The target is a fibronectin type-III domain of the human collagen alpha-1(VII) chain. The site lies mainly along two strands near the domain's ends, and the binder is a nanobody.

Target sequence: PVTDLQATELPGQRVRVSWSPVPGATQYRIIVRSTQGVERTLVLPGSQTAFDLDDVQAGLSYTVRVSARVGPREGSASVLTVRREPET

Starting nanobody: QVKLQESGGGLVQPGESLTLSCAVSVRLSSNMDLGWYRQAPGKQREMVASIGYRGAIAYLDSVKGRFTVSRDNTKNTVKLQMNSLKPEDTAIYYCNARLLKSDGVLDYWGQGTQVTVSS

Predicted complex (target, then binder):
């Protein structure tokens, strides 16, 4: 399973989601779903342990699920929620 | 060196609330995220909440709706309001400051504060 799932704010309304490498992982599957119901799926190579979530809009929440595949096995997803609130 | 000092931990009953606070030794800057991690005995450390300078907020899914992270840049503090506490929230809670650099990140950690929710 994926551990240490984290978020780091980047310039330009972006958020980097990152995690610790899973030993033996061949791929990571990422599912991002917004509160508007839009869902996106990414598949990353096992050497990549981060991706950037672009255009994180104020007022929306994004559920980010990350799972690792080790050979034919896929582990359970780790999940975090990302949102942006404007600075007042 | 950034120093972080947590306070507010304690023993509570299920359903009660606690507020954790963390004082940061330097002026908060636009390249600095603040956040809270926790680690329970026998479990892996996990990020609970983070808050960026420009308002990006992330929560561990299991605490969403119960915990609220906030920062006060004038007082150089970050807080975690924890409502509807459950025994599974029992852990040492660590304050974190993450500086975004051009070639990576640099993390600073507090010593931790114990939160215990009785069963």
């Amino acid at each position: 399973p994926v551990t240490d799932l984290q978020a780091t704010e980047l310039p330009g309304q972006r958020v980097r989601v990152s995690w610790s490498p899973v030993p033996g992982a061949t791929q990571y599957r990422i599912i991002v779903r917004s509160t508007q119901g839009v869902e996106r799926t990414l598949v990353l190579p096992g050497s990549q342990t981060a991706f950037d979530l672009d255009d994180v809009q104020a007022g929306l929440s994004y559920t980010v699920r990350v799972s690792a595949r080790v050979g034919p096995r896929e582990g359970s997803a780790s999940v975090l929620t990302v949102r942006r609130e404007p600075e007042t | 060196q950034v120093k972080l000092q947590e306070s507010g931990g304690g023993l509570v009953q299920p359903g009660e609330s606690l507020t954790l606070s963390c004082a940061v030794s330097v002026r908060l800057s636009s390249n600095m995220d603040l956040g809270w991690y926790r680690q329970a005995p026998g479990k892996q450390r996990e990020m609970v909440a983070s808050i960026g300078y420009r308002g990006a907020i992330a929560y561990l899914d299991s605490v969403k709706g119960r915990f609220t992270v906030s920062r006060d840049n004038t007082k150089n503090t970050v807080k975690l309001q924890m409502n509807s506490l459950k025994p599974e929230d029992t852990a040492i809670y660590y304050c974190n400051a993450r500086l975004l650099k051009s070639d990576g990140v640099l993390d600073y950690w507090g010593q931790g504060t114990q939160v215990t929710v009785s069963s």

Numbering is sequential along each chain and follows no antibody scheme. The nanobody's CDR2 and neighbouring framework pair backbone to backbone with target Val79 through Glu85, while all three CDRs meet the stretch from target Gln6 to Leu10. Every structure and binding effect described here is a computational prediction, not a measurement.

## Design 1: R54Y

Binder Arg54 lies against target Glu9 and hydrogen-bonds through its backbone to Glu9 and Arg84. With R54Y, predicted affinity falls sharply relative to the starting design. No reliable pose emerges; an aromatic ring may fit this turn poorly.

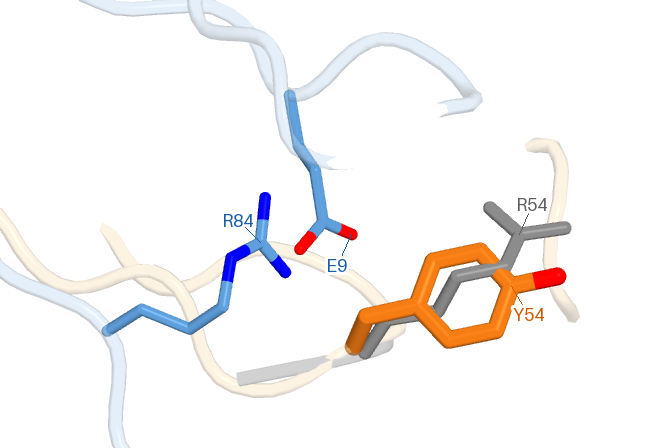
R54Y overlaid on the earlier pose, with the old side chain gray, the new one orange, and target Glu9 and Arg84 blue. Here and below, any dashes link polar atoms that lie close in one sampled model; a bond that most other predictions lack is treated as absent in the text.

## Design 2: Y53N+G55R+R98M

The backbones of binder Tyr53 and Gly55 bond to target Glu9, Gly55 also pairs with Glu85, and binder Arg98 hydrogen-bonds to target Gln6 and Thr8. The computed binding call is a large loss. The complex is uncertain, and losing arginine's hydrogen bonds is one possible cause.

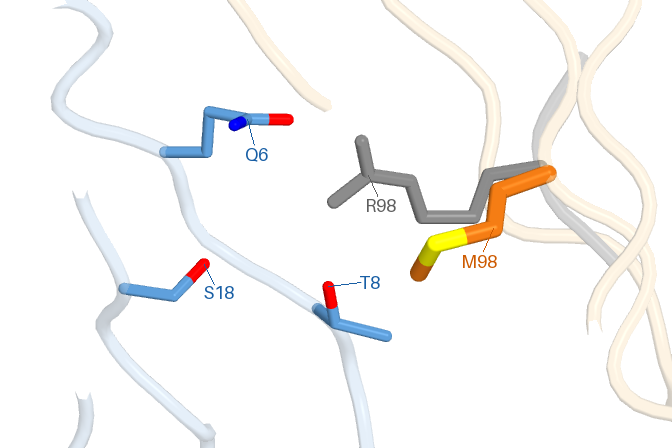
R98M on the earlier pose, near target Gln6 and Thr8.

## Design 3: G55K+I57Y+A58E

Binder Gly55 and Ile57 pair with target Glu85 and Arg83, while binder Ala58 grazes target Ala7 and Leu80 through Val82. Of the two, the current lead is predicted to bind far better than the variant. Placement is unreliable, perhaps because Glu58 brings charge to a largely nonpolar patch.

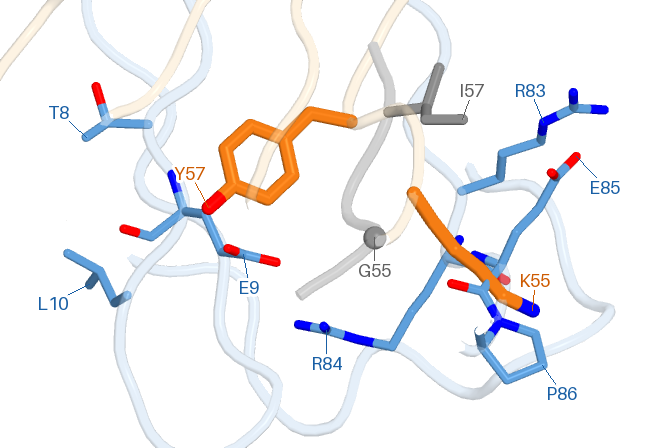
I57Y and G55K on the earlier pose, near target Glu9, Arg83 and Glu85.

## Design 4: L100P

Binder Leu100, in CDR3, rests on target Leu10. Predicted affinity drops steeply with proline. No dependable pose results; proline probably sacrifices hydrophobic contact and constrains the loop.

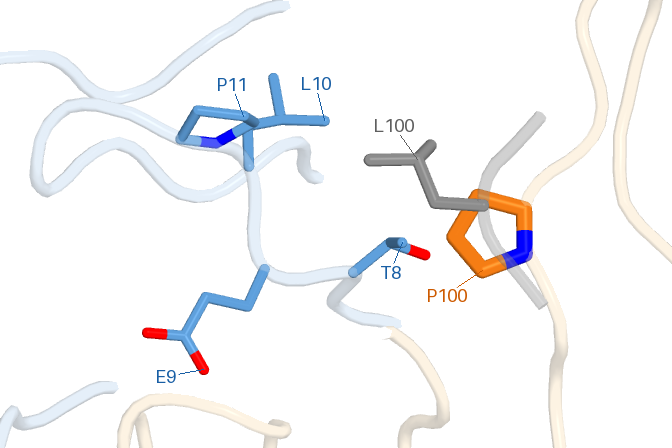
L100P beside target Leu10 and Pro11.

## Design 5: Y53I+G55S+Y59F

Binder Tyr53 and Gly55 make backbone bonds to target Glu9, and binder Tyr59 pairs with target Thr81. The prediction is a large loss. Backbone bonds could in principle survive these swaps, and without a trustworthy pose the cause stays open.

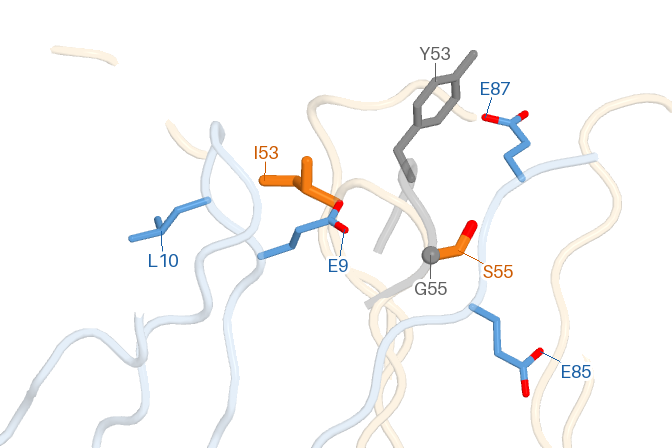
Y53I and G55S on the earlier pose, near target Glu9 and Glu85.

## Design 6: R54Y+I57M

Binder Arg54 contacts target Glu9 and Arg84, and binder Ile57 lies against target Arg83 and Glu85. The current lead is by far the better predicted binder. The variant has no clear placement, and R54Y, already damaging alone, may be explanation enough.

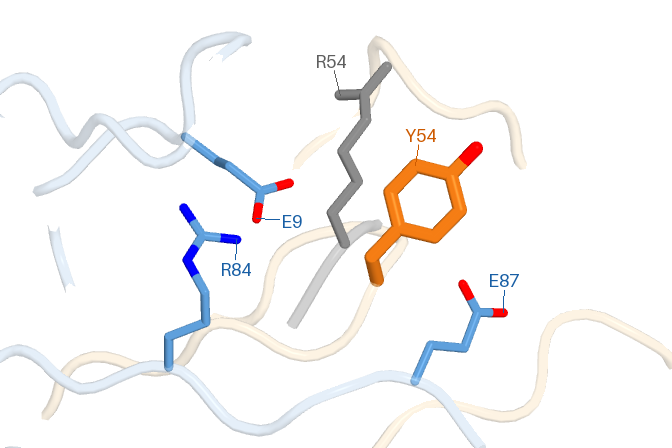
R54Y on the earlier pose, near target Glu9, Arg84 and Glu87.

## Design 7: D33N

Binder Asp33, in CDR1, hydrogen-bonds to the backbone of target Glu9, close to that residue's negative charge. For D33N, predicted affinity rises, and the variant becomes the current lead.

Asn33 keeps the bond and adds contact with target Thr8. Binder Gln44 and Ser50 gain hydrogen bonds to target Thr3 and Ala7, respectively. The neutral amide likely removes repulsion while preserving shape and hydrogen bonding.

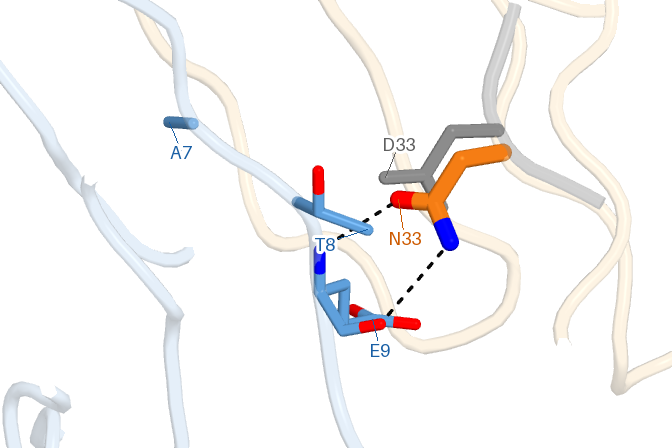
D33N beside target Ala7, Thr8 and Glu9.

## Design 8: G52W+G55Y+Y59S

Binder Gly52 just reaches target Glu9, while binder Gly55 and Tyr59 pair with target Glu85 and Thr81. The computed call is a heavy loss. The pose is unresolved; tryptophan may be too large for the space at position 52.

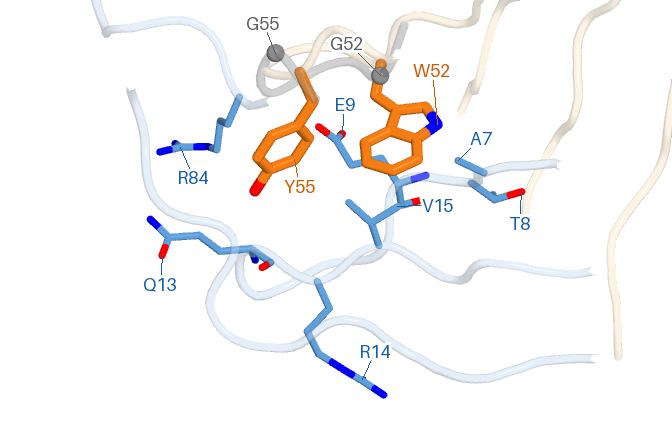
G55Y and G52W on the earlier pose, near target Glu9, Val15 and Arg84.

## Design 9: R54G+A56I

Binder Arg54 and Ala56 both bond to target Glu9 through their backbones, and Ala56 also rests against it. Compared with the current lead, the variant is predicted to bind far better, and both swaps carry forward.

Both backbone bonds persist, and Ile56 now also reaches target Gln13, Val15, Val56 and Arg84. Binder Tyr53 and Gly55 lose their bonds to Glu9, and binder Asn33 leaves target Thr8. Filling a partly hydrophobic pocket plausibly outweighs these losses, perhaps helped by glycine's flexibility, though neither swap is tested alone.

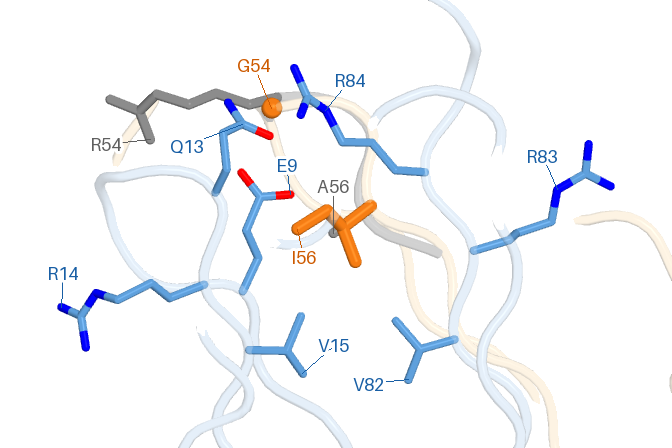
A56I and R54G with target Glu9, Gln13, Val15 and Arg84.

## Design 10: Y53D+G55R+I57Y

Binder Tyr53 now only brushes target Glu9. Binder Gly55 pairs with target Glu85, and binder Ile57 contacts target Arg83 and Glu85. Modelled affinity rises, making this the current lead.

Backbone pairing holds, while Arg55 adds a salt bridge and Tyr57 a hydrogen bond to target Glu85. Asp53 stays peripheral. Binder Asn33 regains target Thr8, and binder Ser50 loses its bond to Ala7. Better engagement of Glu85 is the likely benefit, though the swaps share the credit.

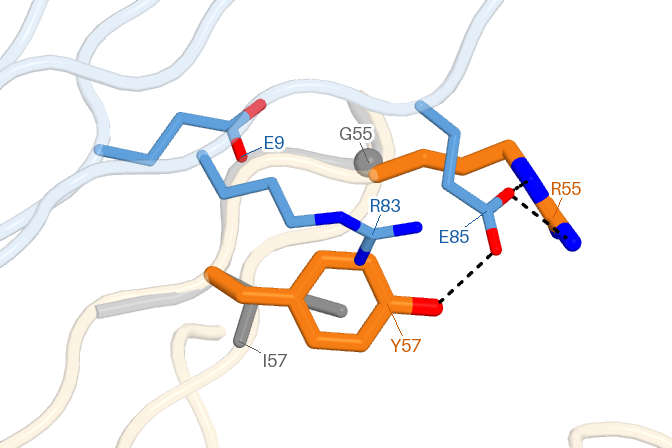
I57Y and G55R beside target Arg83 and Glu85.

## Design 11: R55Y+I56V+L100I

Binder Arg55 forms the salt bridge, Ile56 fills the pocket, and Leu100 covers target Leu10 and Pro11. The predicted result is a large loss.

Tyr55 keeps the backbone pairing but has no charge to offer target Glu85. The binder's new Val56 no longer reaches target Gln13 or Val56, and Ile100 loses target Pro11. Binder Tyr37 gains packing against target Gln6, apparently too little to offset the missing charge pair and shorter reach.

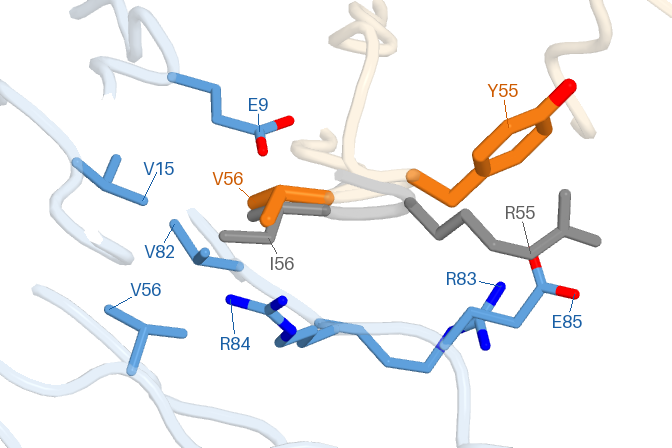
I56V and R55Y with target Val15, Val56, Arg84 and Glu85.

## Design 12: S50D+Y57E+L100V

Binder Ser50 skims target Ala7, Tyr57 bonds to target Arg83 and Glu85, and Leu100 meets target Leu10 and Pro11. The prediction strongly favors the current lead. No convincing complex emerges; an acid beside target Glu85 and a shorter side chain at position 100 could both contribute.

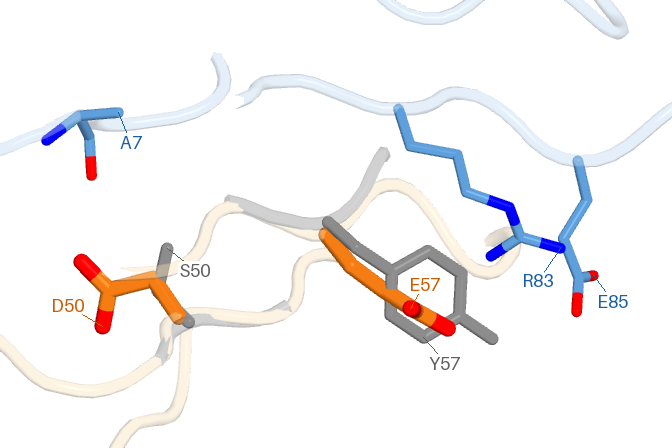
Y57E and S50D on the earlier pose, near target Ala7, Arg83 and Glu85.

## Design 13: S50E+Y59N

Binder Ser50 sits lightly against target Ala7, and binder Tyr59 pairs with target Thr81. Predicted affinity falls sharply. The nanobody shifts, placing Glu50 against target Leu42 and Leu44 and bonding the Asn59 backbone to target Gln48. The move suggests that the original interface accommodates this pair poorly.

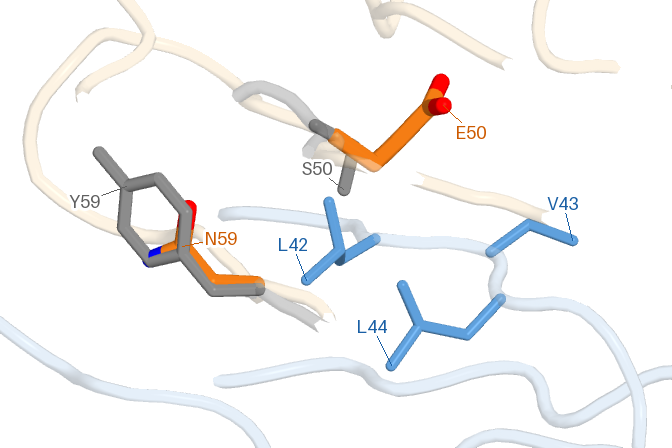
S50E and Y59N near target Leu42 and Leu44, with the old binder overlaid on the new pose.

## Design 14: G52L+Y59D+L100Y

Binder Gly52 grazes target Glu9, Tyr59 pairs with target Thr81, and Leu100 lies on target Leu10 and Pro11. The computed call is a large loss. With no credible pose, crowding at position 52 or 100 and loss of the ring at 59 remain only possibilities.

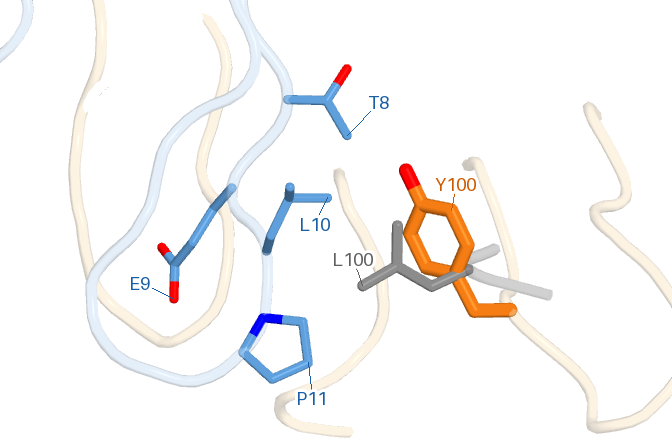
L100Y on the earlier pose, near target Leu10 and Pro11.

## Design 15: Y57T

Binder Tyr57 pairs with the backbone of target Arg83 and both touches and hydrogen-bonds to Glu85. Neither design is clearly the better predicted binder, so the current lead stays.

Thr57 retains the backbone pairing, but its Glu85 contacts and binder Arg55's salt bridge disappear, while binder Ser50 regains its bond to target Ala7. The side-chain contacts with Glu85 therefore seem modest in value or replaceable.

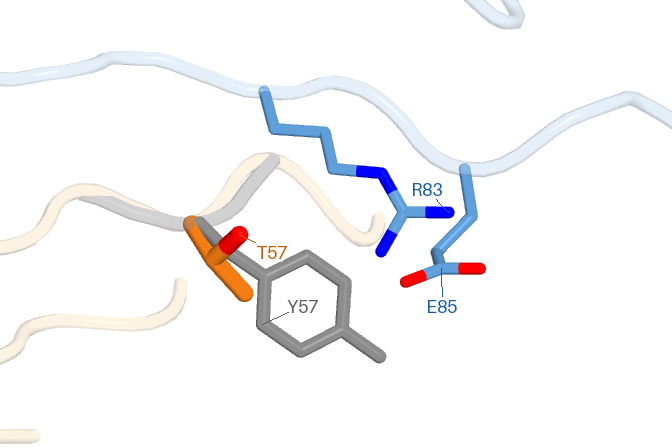
Y57T beside target Arg83 and Glu85.

## Design 16: R98G

Binder Arg98 hydrogen-bonds to target Gln6 and Thr8 and leans on Thr8. Predicted affinity drops far below that of the current lead. Gly98 makes no stable contact and the pose changes, suggesting that arginine's long, hydrogen-bonding side chain anchors CDR3.

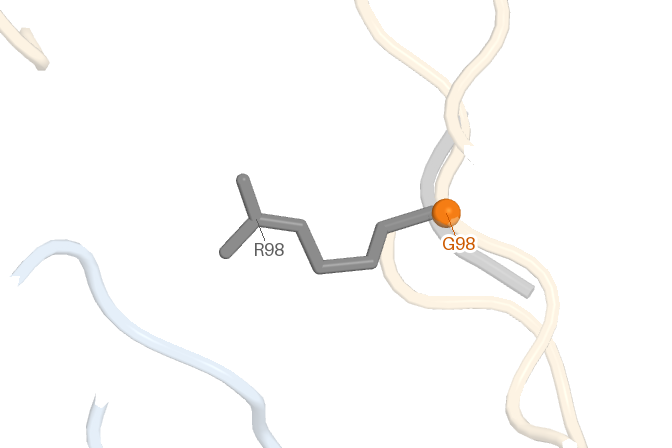
R98G with the old binder overlaid on the new pose and no target residue near enough to draw.

## Design 17: G52R+G54F+Y59F

Binder Gly52 brushes target Glu9, Gly54 bonds to it through the backbone, and Tyr59 pairs with target Thr81. The modelled call is a large loss. The pose is uncertain; bulky replacements for the glycines may disrupt the CDR2 turn.

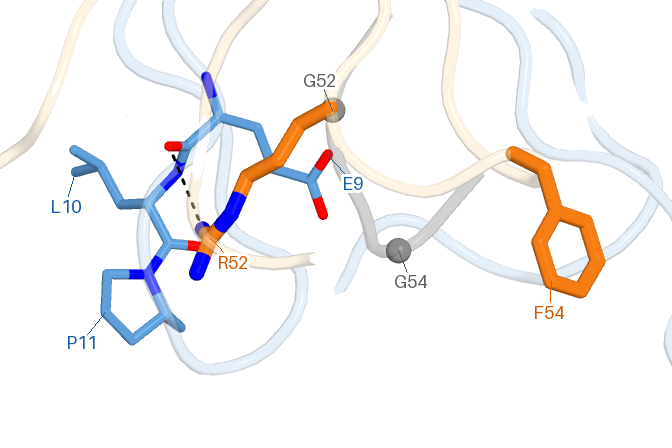
G52R and G54F near target Glu9, Leu10 and Pro11.

## The resulting nanobody

Design 10 is the best overall, carrying D33N+Y53D+R54G+G55R+A56I+I57Y. Its interface is modelled with confidence, and it is predicted to bind far better than the start.

Final sequence: QVKLQESGGGLVQPGESLTLSCAVSVRLSSNMNLGWYRQAPGKQREMVASIGDGRIYAYLDSVKGRFTVSRDNTKNTVKLQMNSLKPEDTAIYYCNARLLKSDGVLDYWGQGTQVTVSS

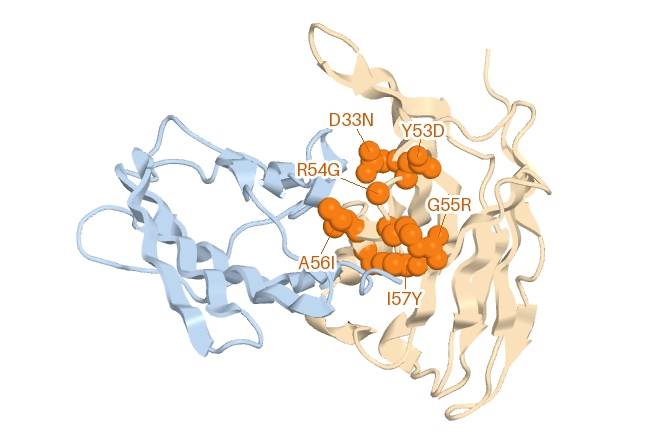
The whole final complex, with the target pale blue, the binder pale orange and side chains changed from the start as orange spheres.

## What this target wants

The predictions favor backbone pairing of binder positions 55, 57, 59 and 61 with target Glu85, Arg83, Thr81 and Val79. Around target Glu9, they favor neutral Asn33 and the combination of flexible Gly54 with pocket-filling Ile56. Binder Arg55 and Tyr57 suit target Glu85, although threonine serves about equally at 57. In CDR3, Arg98 supplies hydrogen bonds to target Gln6 and Thr8, and Leu100 gives hydrophobic cover to target Leu10 and Pro11.

Single swaps argue against aspartate at binder position 33, tyrosine at 54, glycine at 98 and proline at 100. Acids at 50 or 58, bulk at 52 and replacements for Tyr59 also look unfavorable, but appear only alongside other swaps, so those warnings are less certain.